Client: Which surface of the target does the binder cover?

Consultant: A mostly helical face of the SWIB/MDM2 domain of Arabidopsis thaliana zinc finger CCCH domain-containing protein 19, where hydrophobic side chains lie among polar and charged ones.

Client: Here is the target sequence: SDETMEWASKELLDLVVHMRRGDRSFLPMLEVQTLLLAYIKRYNLRDPRRKSQVICDSRLQNLFGKSHVGHFEMLNLLDSHFLK

And the starting nanobody, numbered sequentially along its chain: DVQLVESGGGLVQPGGSLRLSCAASGFTSPPPVSGWFRQAPGKEREFIGAIRKSGGTTYYAVSEKGRFTISRDNSKNTLYLQMNSLRPEDTAVYYCAADSDRTEISVFSEFYSYWGQGTLVTVSS

Computed backbone of the complex, before any changes:
């Protein structure tokens, strides 16, 4: 995909567009974290046995490249998806 | 030993203002990031906003933009939350939180290692 004109990776934009009903406008990191938290709550992705862990669905697995992620991992991985 | 102690909570009428304080002690140096969360009865803990040690970078939850202001007094090692135009839905226990190692603000409560006991704010109509 051609990401040279976008502020974020294709994977991050997919999350943003999904949560914002098509709006792909720039969001700073903390707003993206807020959307991510809302996504995790909406789809009940917290590991009930280890609340610090998220069990990735297909979209988050595309975004983070893992089937399970900790909250610190998410912040680090999320940063690499910002292109500008 | 590290402690965060909130104060300033109480009963206030809708439209009123309240300033909360969070006194920090026991830290070797002022925490790089500190902030405020709240928890209304029956709800999850909610991010309000945070501030970096430099005092120049703040971030607020969108729902609270324009009504709440976070500030620090590094000489007193105290964090403040100024709340204006209060509404009944602001009723909650307010917590301050801090982290001693990370410099990045986060909306996730799991990123903060230290927490106060909370101070109750009741906004009664």
């Amino acid at each position: 995909s051609d990401e040279t004109m976008e502020w974020a990776s294709k994977e991050l934009l997919d999350l943003v567009v999904h949560m914002r009903r098509g709006d792909r406008s720039f969001l700073p990191m903390l707003e993206v974290q807020t959307l991510l938290l809302a996504y995790i709550k909406r789809y009940n992705l917290r590991d009930p046995r280890r609340k610090s862990q998220v069990i990735c669905d297909s979209r988050l697995q595309n975004l983070f490249g893992k089937s399970h992620v900790g909250h610190f991992e998410m912040l680090n991985l999320l940063d690499s998806h910002f292109l500008k | 030993d590290v402690q965060l102690v909130e104060s300033g909570g109480g009963l206030v009428q809708p439209g009123g203002s309240l300033r909360l304080s969070c006194a920090a002690s026991g830290f070797t140096s002022p925490p790089p990031v500190s902030g405020w969360f709240r928890q209304a009865p029956g709800k999850e803990r909610e991010f309000i906003g945070a501030i970096r040690k430099s005092g120049g970078t703040t971030y607020y939850a969108v729902s609270e933009k324009g009504r709440f202001t976070i500030s620090r007094d590094n000489s007193k090692n105290t964090l403040y939350l100024q709340m204006n135009s209060l509404r009944p839905e602001d009723t909650a226990v307010y917590y301050c939180a801090a982290d001693s190692d990370r410099t990045e603000i986060s909306v996730f409560s799991e990123f903060y290692s230290y927490w106060g006991q909370g101070t109750l704010v009741t906004v009664s109509s």

Consultant: Every structure and binding effect we discuss comes from computation, not measurement.

Client: Does changing the binder's serine 29 to aspartate make it tighter or looser?

Consultant: Neither; predicted affinity is about the same. This CDR1 position makes no lasting contact with either side chain, and the starting design remains the current lead.

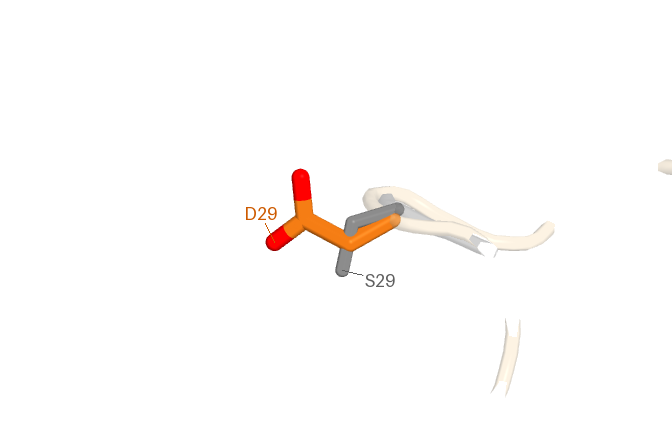
Serine 29 to aspartate, with the old side chain gray and the new one orange; target residues, blue in close-ups, are too distant to appear. In every panel, a dashed line is a polar contact in that particular model; the description keeps to bonds found in a majority of the models.

Client: Do tyrosine 59 to isoleucine, isoleucine 105 to lysine and glutamate 110 to aspartate together strengthen binding?

Consultant: No, predicted binding gets far weaker. In the current lead, Tyr59 in CDR2 and Ile105 in CDR3 rest against target Leu30, while binder Glu110 forms a salt bridge with target Arg46. The candidate has no reliable pose, and no single change can be blamed.

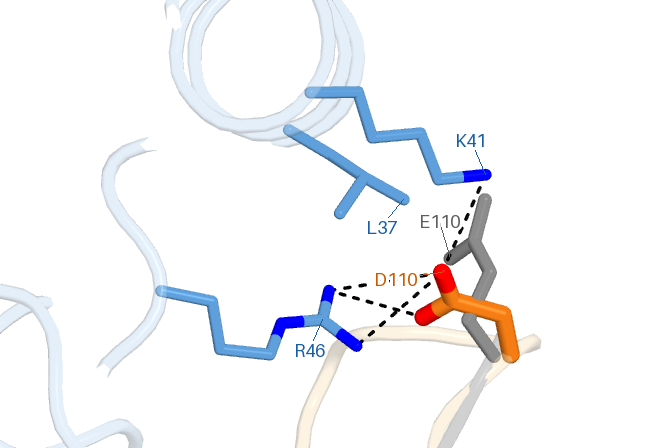
Glutamate 110 to aspartate, with target Leu37, Lys41 and Arg46.

Client: How would you rate arginine 102 to methionine?

Consultant: Very harmful, the predictions say. Arg102 in CDR3 lies against target Phe72, and with methionine the binder cannot be placed confidently. Arginine's flat end group may suit that aromatic ring better than a thin, flexible chain does.

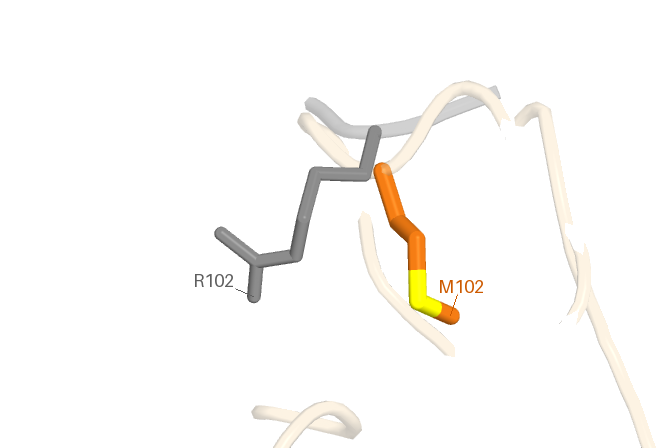
Arginine 102 to methionine, with no target residue near enough to draw.

Client: How do you classify binding with isoleucine 105 to phenylalanine, phenylalanine 108 to glutamate and glutamate 110 to glutamine?

Consultant: Greatly decreased, as modelled, with no dependable pose. Binder Phe108 ordinarily nestles among target Gln33, Leu36, Leu37, His71 and Met74. A charge in that largely oily pocket is plausibly costly, but the accompanying changes could also be responsible.

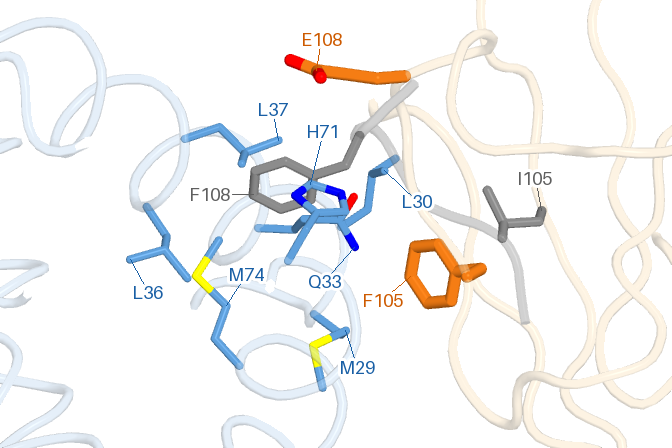
Phenylalanine 108 to glutamate and isoleucine 105 to phenylalanine, with target residues including Leu30, Leu36, Leu37 and Met74.

Client: Is the effect of phenylalanine 111 to tryptophan positive, negative or null?

Consultant: About null, by prediction, so the current lead stays. This CDR3 ring keeps target Phe72 and Leu75 but leaves His71. Elsewhere, gains and losses may cancel: binder Glu110 gains a hydrogen bond to target His71, for example, while binder Tyr59 loses its bond to the target backbone.

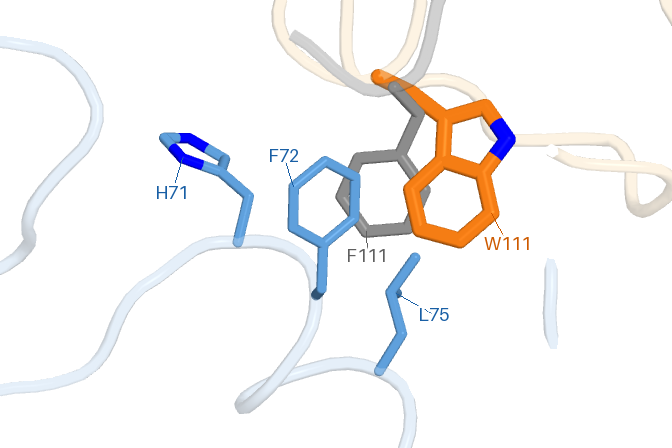
Phenylalanine 111 to tryptophan, with target His71, Phe72 and Leu75.

Client: Is the binder tighter or looser with phenylalanine 111 to glutamate?

Consultant: Looser, as predicted, and its placement becomes uncertain. A carboxylate is probably a poor substitute for a nonpolar ring against target Phe72 and Leu75.

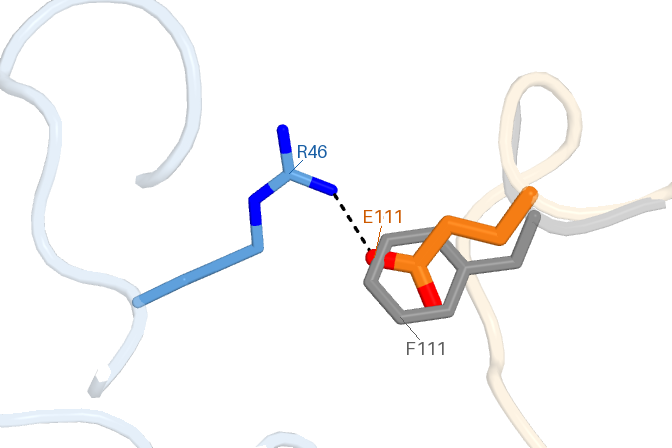
Phenylalanine 111 to glutamate, with target Arg46.

Client: Does tyrosine 59 to arginine strengthen binding?

Consultant: No, modelled binding gets weaker. Tyrosine lies against target Leu30 and Glu31 and hydrogen-bonds to the Leu30 backbone, whereas arginine only grazes Leu30. Binder Ser106 also loses its hydrogen bond to target Gln33, and new packing elsewhere apparently fails to compensate.

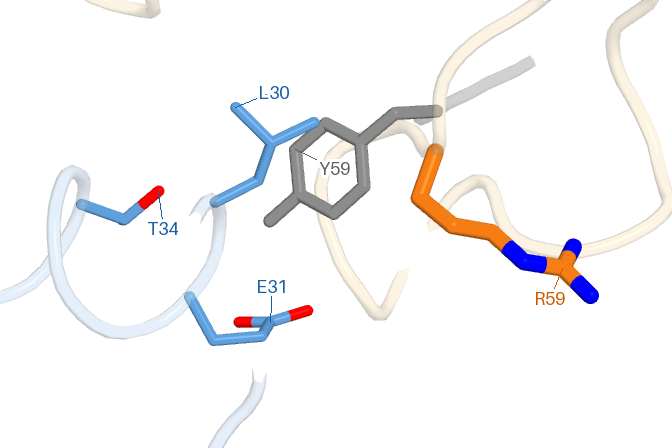
Tyrosine 59 to arginine, with target Leu30, Glu31 and Thr34.

Client: How does valine 107 to glutamine rate?

Consultant: It is expected to be very harmful. Val107 in CDR3 holds target Gln33 through packing and a backbone hydrogen bond, and no clear pose emerges with glutamine. A longer side chain may push that backbone out of position.

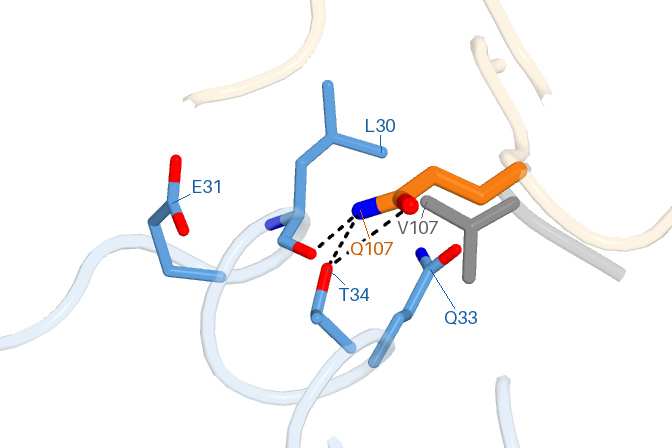
Valine 107 to glutamine, with target Leu30, Glu31, Gln33 and Thr34.

Client: Is binding increased, decreased or unchanged by glutamate 110 to histidine?

Consultant: Sharply decreased in the prediction, with no trustworthy pose. Binder Glu110 pairs with target Arg46 and touches His71. Histidine lacks the negative charge, which may matter beside that basic loop residue.

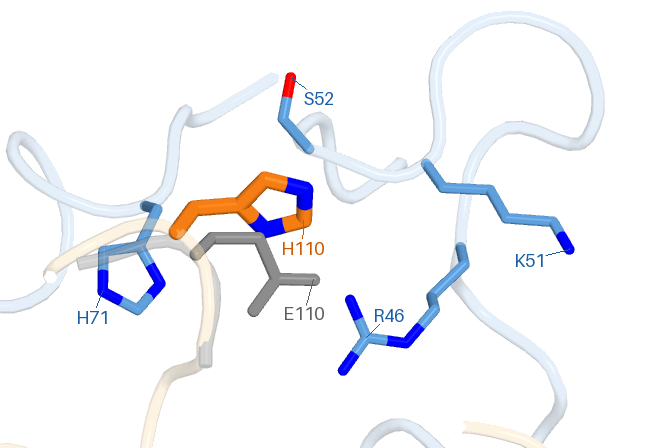
Glutamate 110 to histidine, with target Arg46, Lys51, Ser52 and His71.

Client: What is the effect of valine 107 to leucine on affinity?

Consultant: Strongly negative, as computed. The binder's hold on target Gln33 gives way to an uncertain pose. Since leucine is hydrophobic yet fares like glutamine, valine's compact, branched shape seems to matter.

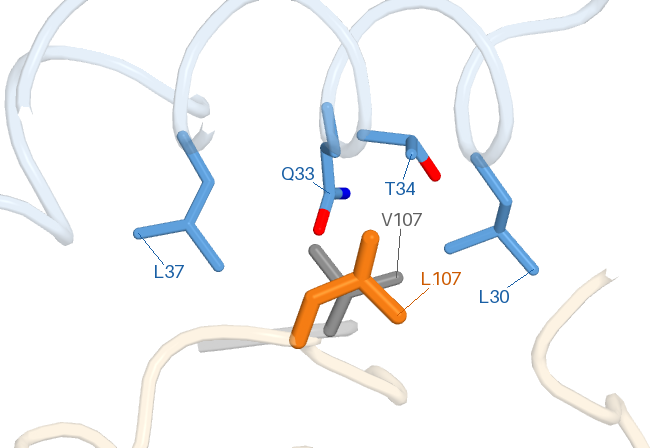
Valine 107 to leucine, with target Leu30, Gln33, Thr34 and Leu37.

Client: Tighter or looser with isoleucine 105 to tyrosine, glutamate 110 to arginine and phenylalanine 111 to asparagine?

Consultant: Far looser, by prediction. The replaced residues meet target Leu30, Arg46 and the patch around Phe72, respectively. Without a credible new pose, the contacts cannot divide the blame.

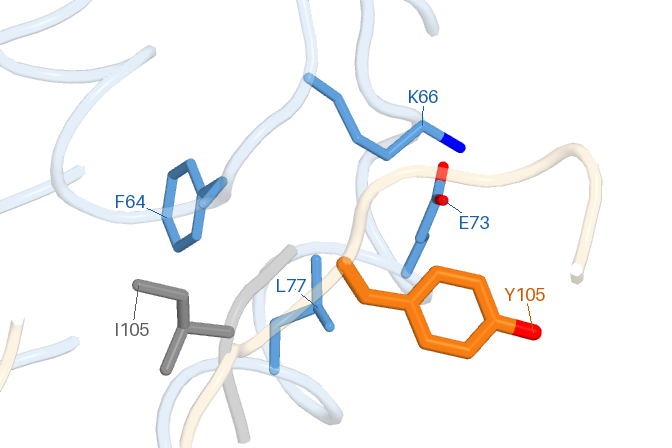
Isoleucine 105 to tyrosine, with target Phe64, Lys66, Glu73 and Leu77.

Client: Does glutamate 110 to arginine alone strengthen binding?

Consultant: No, computed binding gets far weaker, and the pose is unresolved. Reversing the charge could turn attraction to target Arg46 into repulsion. This might suffice to explain the previous candidate, though it does not clear the other changes there.

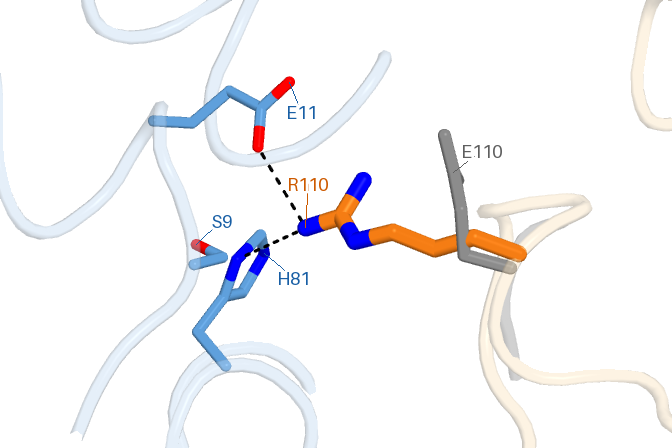
Glutamate 110 to arginine, with target Ser9, Glu11 and His81.

Client: Rate arginine 102 to glutamate, isoleucine 105 to lysine and valine 107 to serine together.

Consultant: Very harmful, according to the predictions, with no settled pose. The original side chains cover target Phe72, Leu30 and Gln33. Losing that packing is a plausible cause, but the individual effects cannot be separated.

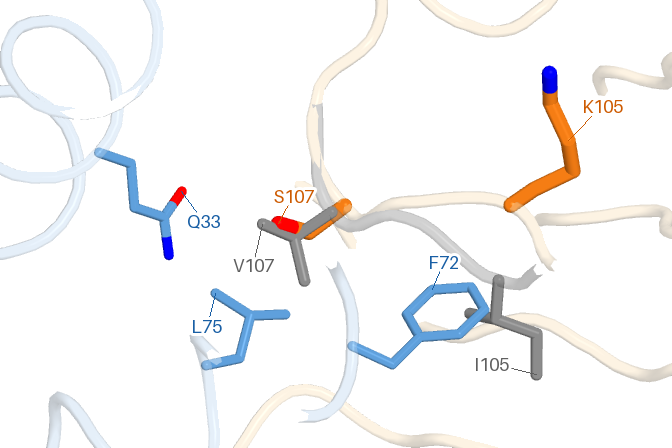
Valine 107 to serine and isoleucine 105 to lysine, with target Gln33, Phe72 and Leu75.

Client: Classify binding with tyrosine 59 to lysine, arginine 102 to methionine and phenylalanine 111 to glutamine.

Consultant: Greatly decreased, as modelled, and the binder's position is unclear. The candidate gives up rings that meet target Leu30 and Phe72, and it includes the methionine already unfavorable alone.

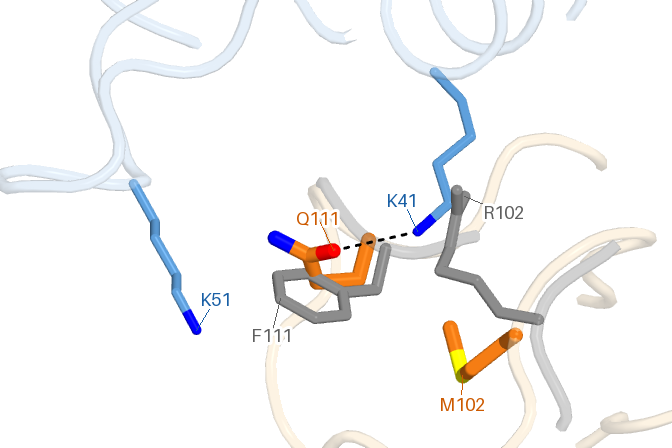
Phenylalanine 111 to glutamine and arginine 102 to methionine, with target Lys41 and Lys51.

Client: Is glutamate 104 to methionine positive, negative or null for affinity?

Consultant: Positive in the prediction, and this becomes the current lead. Glu104 in CDR3 has no stable partner, whereas methionine reaches target Leu75, probably extending the hydrophobic interface. Binder Ile105 gains a backbone hydrogen bond to target Gln33, and framework Phe47 and Val62 meet target Leu30 and Glu31. In exchange, binder Tyr59 loses its hydrogen bond and Phe108 its contact with target Gln33.

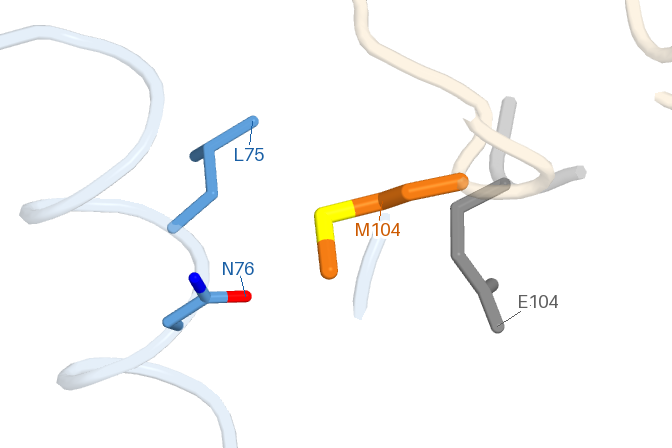
Glutamate 104 to methionine, with target Leu75 and Asn76.

Client: Relative to that lead, is phenylalanine 111 to methionine tighter or looser?

Consultant: Tighter, as computed, so the current lead now carries both methionines. In the previous lead, the ring touches target Phe72 and Leu75; methionine reaches His71 as well. Binder Val107 adds target Leu37, and binder Phe108 regains target Gln33. A flexible nonpolar chain may let the loop settle more closely.

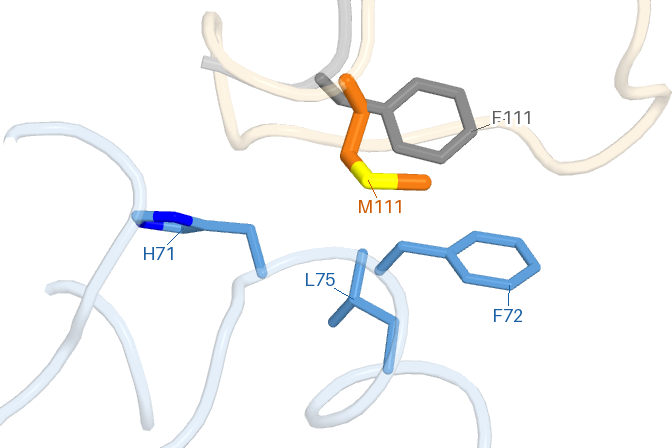
Phenylalanine 111 to methionine, with target His71, Phe72 and Leu75.

Client: Does arginine 102 to tyrosine strengthen binding?

Consultant: No, predicted binding stays about the same, and arginine is kept. Tyrosine also lies against target Phe72, with small contact shifts elsewhere. Given methionine's result in the starting design, a flat group may matter more here than charge.

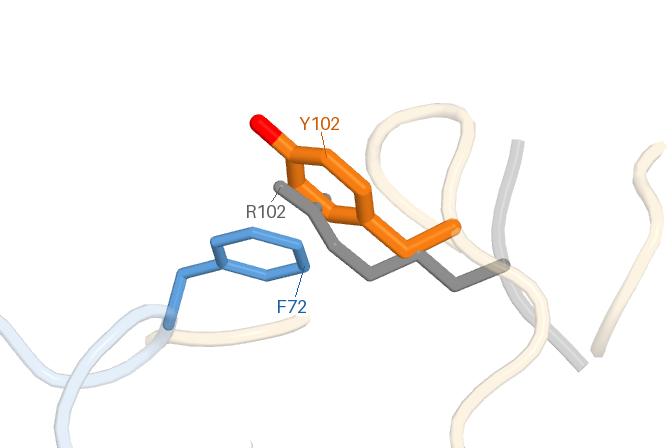
Arginine 102 to tyrosine, with target Phe72.

Client: How would you rate glutamate 110 to arginine in the current lead?

Consultant: Very harmful, by prediction, with no reliable pose. In this lead, binder Glu110 touches target His71 without a steady salt bridge, so a broken bridge cannot be the whole explanation. Arginine's bulk or charge may be unwelcome near the target's basic loop.

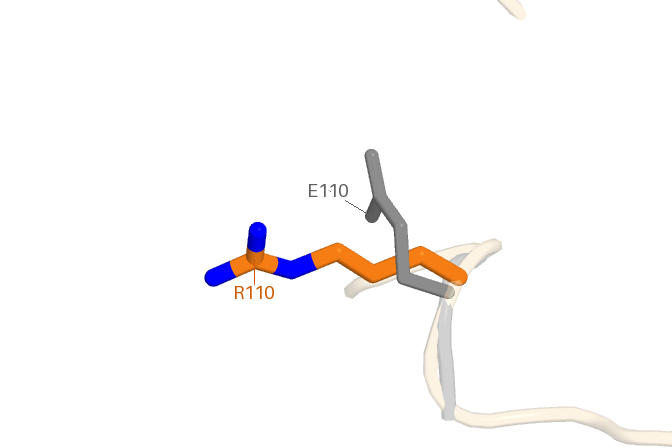
Glutamate 110 to arginine, with no target residue within drawing range.

Client: Is binding increased, decreased or unchanged by lysine 53 to tryptophan, aspartate 101 to arginine and threonine 103 to serine?

Consultant: Slightly increased, as modelled, and all three join the current lead. Position 53 in CDR2 and positions 101 and 103 in CDR3 have no persistent target contact before or after. The contacts do not explain the gain, and no one change earns the credit.

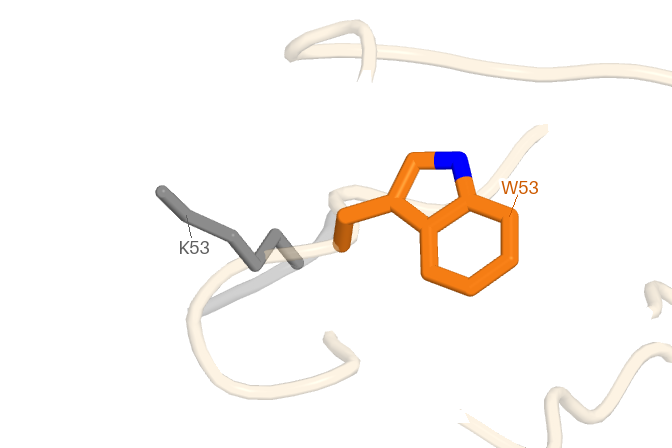
Lysine 53 to tryptophan, with no target residue close enough to show.

Client: Which design is best overall?

Consultant: The one carrying Trp53, Arg101, Ser103, Met104 and Met111. It has a confidently modelled interface and is predicted to bind far better than the start: DVQLVESGGGLVQPGGSLRLSCAASGFTSPPPVSGWFRQAPGKEREFIGAIRWSGGTTYYAVSEKGRFTISRDNSKNTLYLQMNSLRPEDTAVYYCAADSRRSMISVFSEMYSYWGQGTLVTVSS

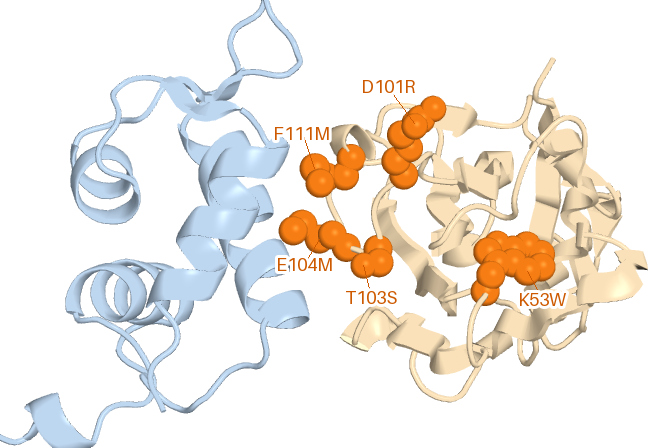
The whole final complex, with the target pale blue, the binder pale orange and side chains that differ from the start as orange spheres.

Client: What does this target want from a binder?

Consultant: The predictions favor a CDR3 that lays nonpolar side chains across the target's helices. That means phenylalanine at binder position 108 amid target Leu36, Leu37, Ile40 and Met74, compact valine at 107, and methionines at 104 and 111 beside target Leu75. Binder position 102 suits a flat group, arginine or tyrosine, against target Phe72.

Around that core, binder Ser106 and the backbone at 105 and 107 hydrogen-bond to target Gln33, while framework Glu44 pairs with target Lys41 and Arg46. The predictions also favor keeping the binder's Glu110 and Tyr59. They argue against arginine or histidine at 110, arginine at 59, methionine at 102, longer side chains at 107 and a negative charge at 111.